Engineer: The target is a DUF4296 domain-containing protein from Chitinophagaceae, possibly just one domain of it: MKKYGVMQLIGCLALLLAGCSDNKPKVIPVNTMKKVVWDMMKADELFARERLKDSTMQKNREDIRLYEQVFSIHHITREQFYHSYRYYEAHPVQLKELLDSVESLSTKEQQELSKKRAIP

The starting binder is a nanobody, numbered sequentially along its chain: QVQLVESGGGLVQAGGSLRLSCAASGFTFSYRYMYWYRQAPGKEREWVAAIDTGGGTTEYADSVKGRFTISRDNAKNTVYLQMNSLKPEDTAVYYCYVERFGGYWGQGTQVTVSA

What is the site like?

Analyst: It is almost entirely helical, mixing hydrophobic and charged side chains. All structures and binding changes here are computed predictions, not laboratory measurements. The starting nanobody, our first reference, has no reliable pose on the target.

Engineer: Does changing Tyr31 to Asn in the binder's CDR1 enhance binding?

Analyst: No, it reduces predicted binding. An aromatic ring gives way to a small amide, but neither design is placed reliably enough for contacts to explain the drop.

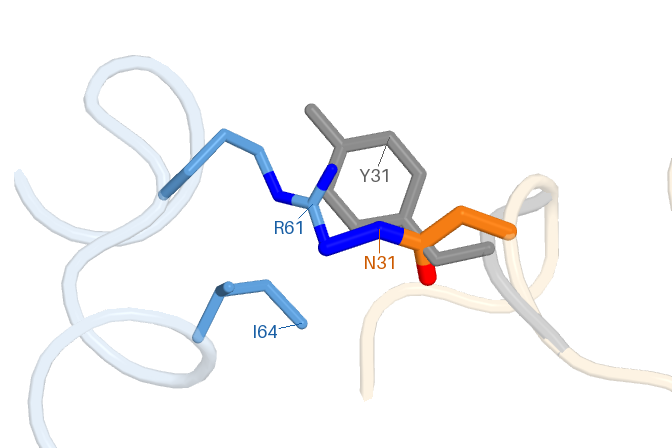
Tyr31 to Asn, with the old binder laid onto the new pose, the old side chain gray, the new one orange, and target Arg61 and Ile64 blue. The close-ups each come from a single predicted structure, whose polar contacts are dashed; the description keeps to bonds found in a majority of the models.

Engineer: If the reference acquires Tyr97 to Ile in CDR3, which way would binding move?

Analyst: Downward, the prediction says. The side chain becomes branched and aliphatic, but the pose stays uncertain, so the cause is unclear.

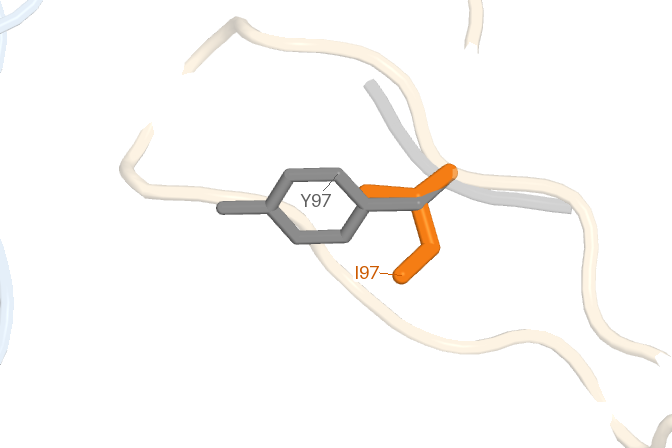
Tyr97 to Ile, with the old binder laid onto the new pose and no target residue close enough to draw.

Engineer: In what direction, if any, would Gly26 to Val in CDR1 move binding?

Analyst: Downward, as modelled. Valine may restrict a flexible backbone, though there are no trustworthy contacts to check that against.

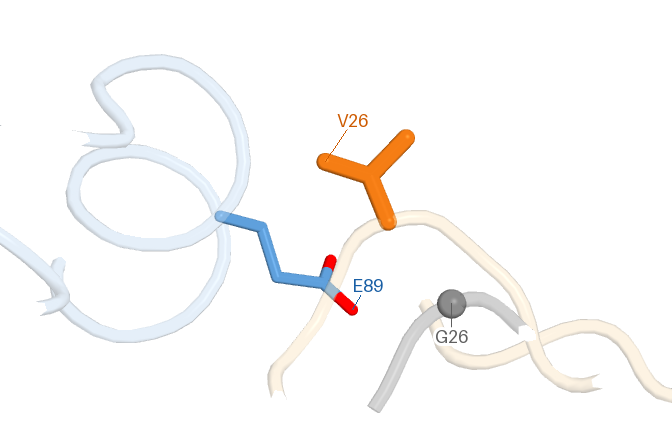
Gly26 to Val, with target Glu89.

Engineer: Is the mutant with Arg100 to Tyr in CDR3 stronger or weaker than the reference?

Analyst: It is predicted to be weaker. A positive charge is removed, but without a settled pose for either design, no particular contact can be blamed.

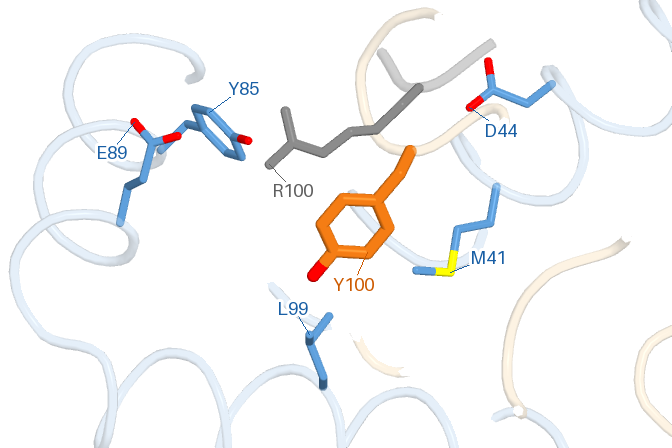
Arg100 to Tyr, with target Asp44, Tyr85 and Glu89.

Engineer: Does Thr28 to Met in CDR1 enhance binding?

Analyst: Yes, predicted binding improves, and this mutant becomes the reference. A credible pose now emerges, with binder Met28 against target Leu99. The longer, nonpolar side chain plausibly reaches a hydrophobic patch that threonine suits less well.

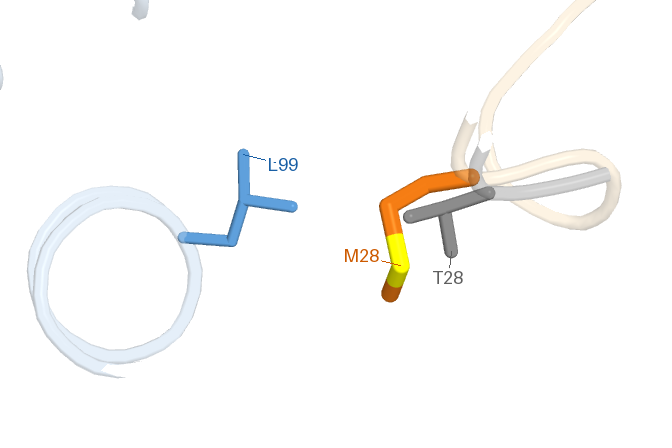
Thr28 to Met, with target Leu99.

Engineer: Suppose the reference acquires Phe101 to Tyr in CDR3. Where would binding go?

Analyst: Most likely down, by the prediction. Phe101 nestles among target Met40, Met41, Phe81 and Tyr85, and its backbone hydrogen-bonds to target Asp44. With tyrosine the pose becomes uncertain, suggesting that this hydrophobic pocket accommodates an added hydroxyl poorly.

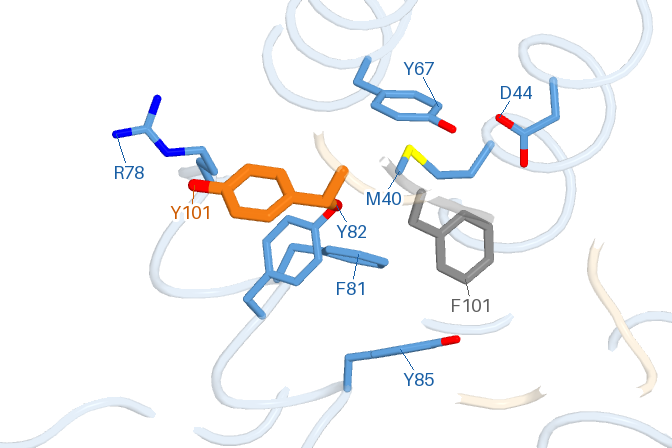
Phe101 to Tyr, with target Met40, Asp44, Phe81 and Tyr85.

Engineer: Which way, if any, would Gly102 to Phe in CDR3 shift binding?

Analyst: Downward, in the model. The glycine backbone hydrogen-bonds to target Tyr67, whereas the mutant has no dependable placement. There may be too little room for a ring.

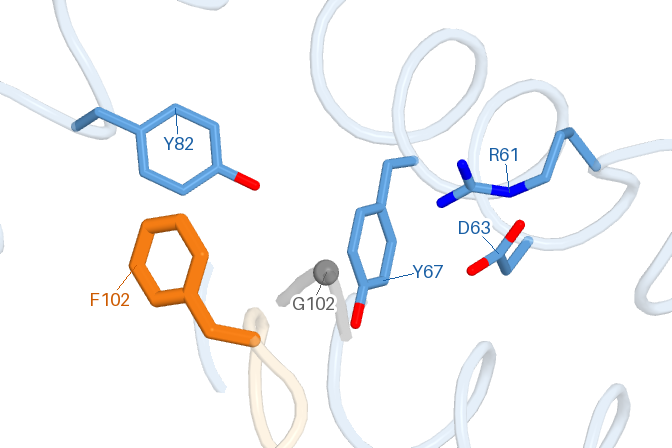
Gly102 to Phe, with target Arg61, Asp63, Tyr67 and Tyr82.

Engineer: Which better describes Glu99 to Gln in CDR3, a stronger binder or a weaker one?

Analyst: A far stronger one, as predicted, and it becomes the reference. Glu99 hydrogen-bonds to target Tyr67 and lies against target Phe47, Asp44 and Asp63, putting like charges together. Glutamine keeps those contacts and adds a hydrogen bond to Asp63. The similarly sized, neutral amide probably relieves repulsion, outweighing a hydrogen bond lost between binder Arg100 and target Tyr85.

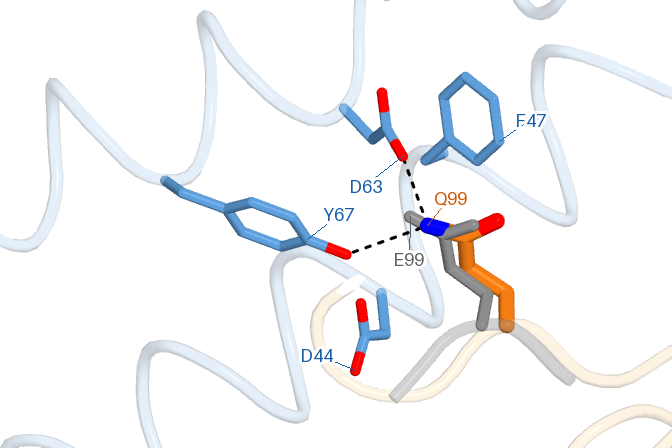
Glu99 to Gln, with target Asp44, Phe47, Asp63 and Tyr67.

Engineer: Does Arg32 to Gly in CDR1 improve binding?

Analyst: No, computed binding falls. Arg32 forms a salt bridge with target Asp44 and touches target Met41, while glycine makes no lasting contact. Other contacts rearrange: binder Phe27 meets target Leu95, for example, but binder Arg100 loses its salt bridge to target Glu89. The lost charge pairing probably contributes.

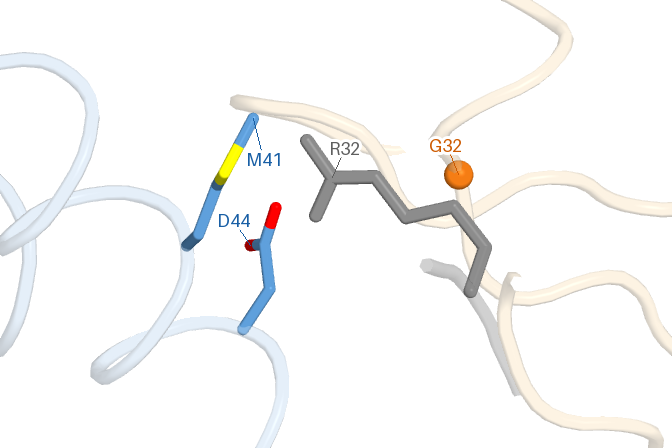
Arg32 to Gly, with target Met41 and Asp44.

Engineer: If the reference takes on Gln99 to Phe in CDR3, how would binding move?

Analyst: Sharply downward, by the prediction. Glutamine hydrogen-bonds to target Asp63 and Tyr67, while the mutant cannot be placed with confidence. A bulky ring without hydrogen-bonding groups seems ill suited to this acidic spot.

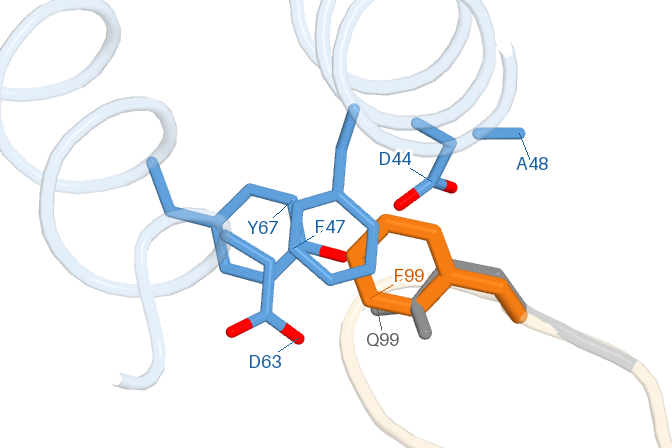
Gln99 to Phe, laid onto the earlier pose, with target Asp44, Phe47, Asp63 and Tyr67.

Engineer: In what direction, if any, would Gly102 to Leu in CDR3 take binding?

Analyst: Far downward, as computed. The pose in which the glycine backbone bonds to target Tyr67 is no longer reliable. Together with the phenylalanine result, this suggests a need for glycine's small size or backbone freedom.

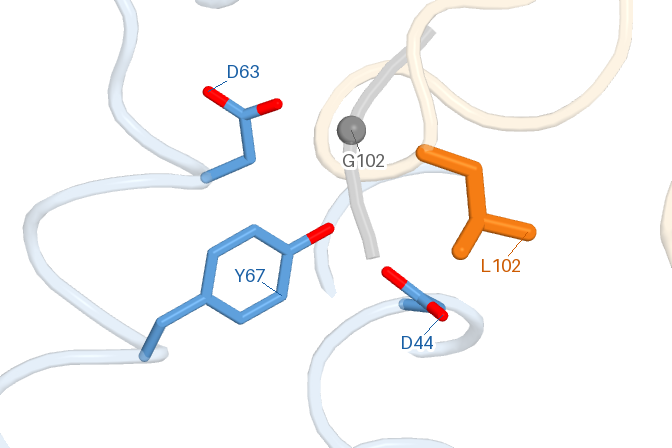
Gly102 to Leu, laid onto the earlier pose, with target Asp44, Asp63 and Tyr67.

Engineer: Would Phe101 to Pro in CDR3 make a stronger binder or a weaker one?

Analyst: A much weaker one is predicted. In the reference, Phe101 fills its pocket and makes backbone hydrogen bonds to target Asp44 and Tyr82. Proline lacks both the aromatic ring and a backbone NH, which may be why no convincing pose remains.

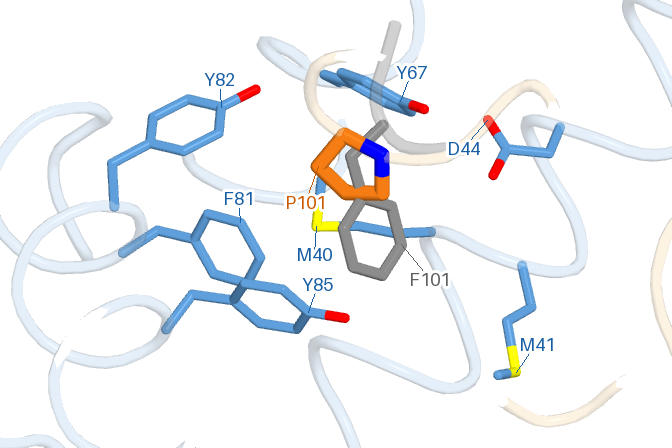
Phe101 to Pro, with target Met40, Asp44, Phe81 and Tyr82.

Engineer: Does the Gln99 to Pro substitution in CDR3 enhance binding?

Analyst: No, it greatly reduces modelled binding. The pose becomes doubtful. Proline cannot reproduce glutamine's hydrogen bonds to target Asp63 and Tyr67, and it may also distort the loop.

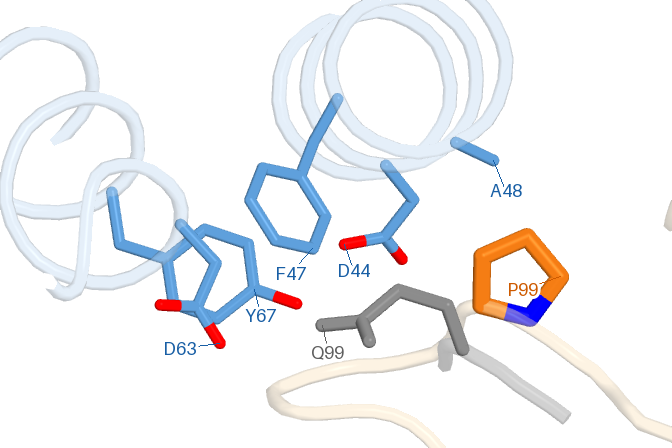
Gln99 to Pro, with target Asp44, Phe47, Asp63 and Tyr67.

Engineer: Were the reference to acquire Phe101 to Asn in CDR3, where would binding head?

Analyst: Steeply down, in the prediction. Asn101 hydrogen-bonds to target Tyr82 and, through its backbone, Tyr67, but the ring's packing is gone. Binder Gln99 and Gly102 lose their bonds to target Tyr67, although binder Arg100 regains one to target Tyr85. New polar contacts apparently cannot replace a well-filled hydrophobic pocket.

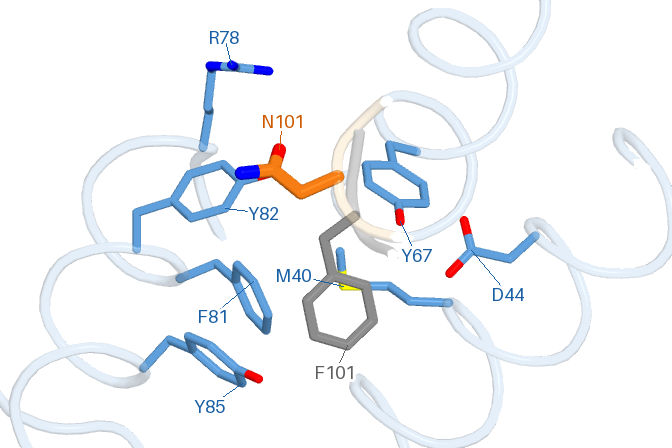
Phe101 to Asn, with target Met40, Tyr67, Phe81, Tyr82 and Tyr85.

Engineer: How, if at all, would Arg100 to Met in CDR3 move binding?

Analyst: Downward, as modelled. Arginine's salt bridge to target Glu89 disappears, and methionine only grazes target Asp44 and Tyr67. Binder Phe101 gains a backbone bond to that tyrosine, seemingly too little compensation. With both uncharged replacements faring worse, the positive charge probably matters.

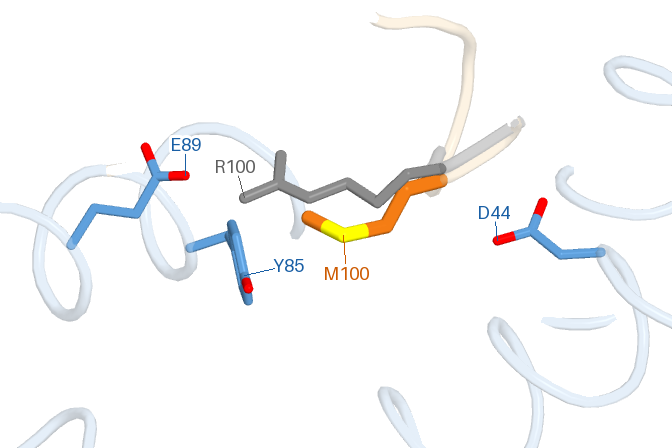
Arg100 to Met, with target Asp44, Tyr85 and Glu89.

Engineer: Is the mutant with Tyr35 to Phe in CDR1 stronger or weaker than the reference?

Analyst: It is predicted to be stronger, and the substitution is kept. Tyr35 rests against target Ala48 and Arg51, whereas phenylalanine meets Ala48 and Leu52. Binder Met28 also gains contacts with target Met41, Val102 and Glu103. Removing the hydroxyl may let the ring settle on a more nonpolar surface and CDR1 fit more closely.

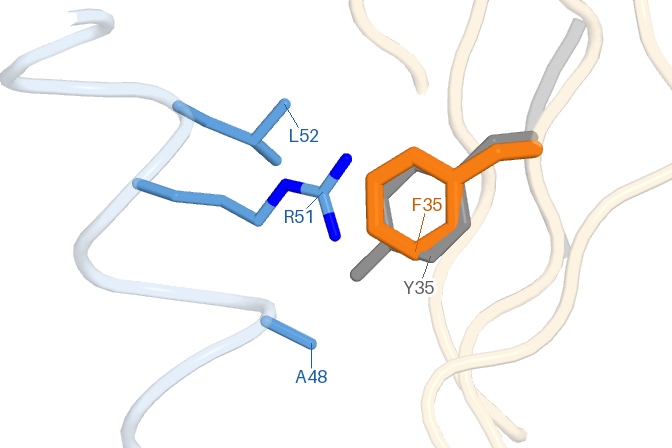
Tyr35 to Phe, with target Ala48, Arg51 and Leu52.

Engineer: Which design is best overall?

Analyst: The one combining Thr28 to Met, Glu99 to Gln and Tyr35 to Phe. It has a confidently modelled interface and is predicted to bind far better than the start: QVQLVESGGGLVQAGGSLRLSCAASGFMFSYRYMFWYRQAPGKEREWVAAIDTGGGTTEYADSVKGRFTISRDNAKNTVYLQMNSLKPEDTAVYYCYVQRFGGYWGQGTQVTVSA

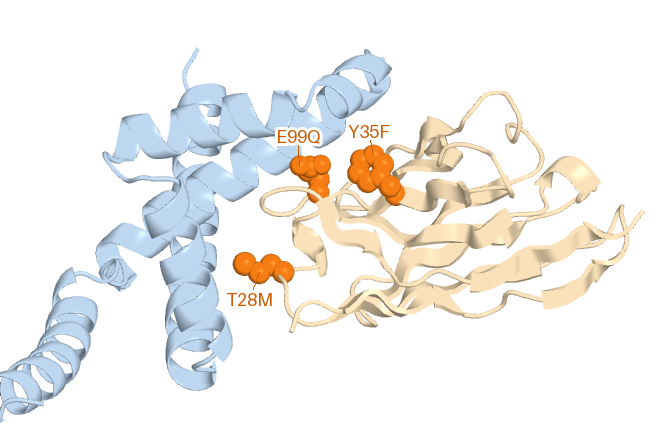
The whole final complex, with the target pale blue, the binder pale orange and the side chains that differ from the start as orange spheres.

Engineer: What does this target want from a binder?

Analyst: In CDR3, the predictions favor a neutral hydrogen-bonding amide at 99 beside target Asp44, Asp63 and Tyr67, phenylalanine at 101 among target Met40, Phe81, Tyr82 and Tyr85, and glycine at 102. They favor arginines at binder positions 32 and 100, paired with target Asp44 and Glu89 respectively. In CDR1, they also prefer a long nonpolar side chain at 28, near target Leu99, and a ring without a hydroxyl at 35, against target Ala48 and Leu52. Binder Tyr31 lies against target Trp38 and Met41 and is preferred to asparagine. Binder Tyr33, Tyr37 and Trp47 also make contact, but remain untested.

The predictions argue against a negative charge or bulky ring at 99, proline at 99 or 101, polar groups in the pocket around 101, bulk at 102, and the loss of either salt-bridging arginine.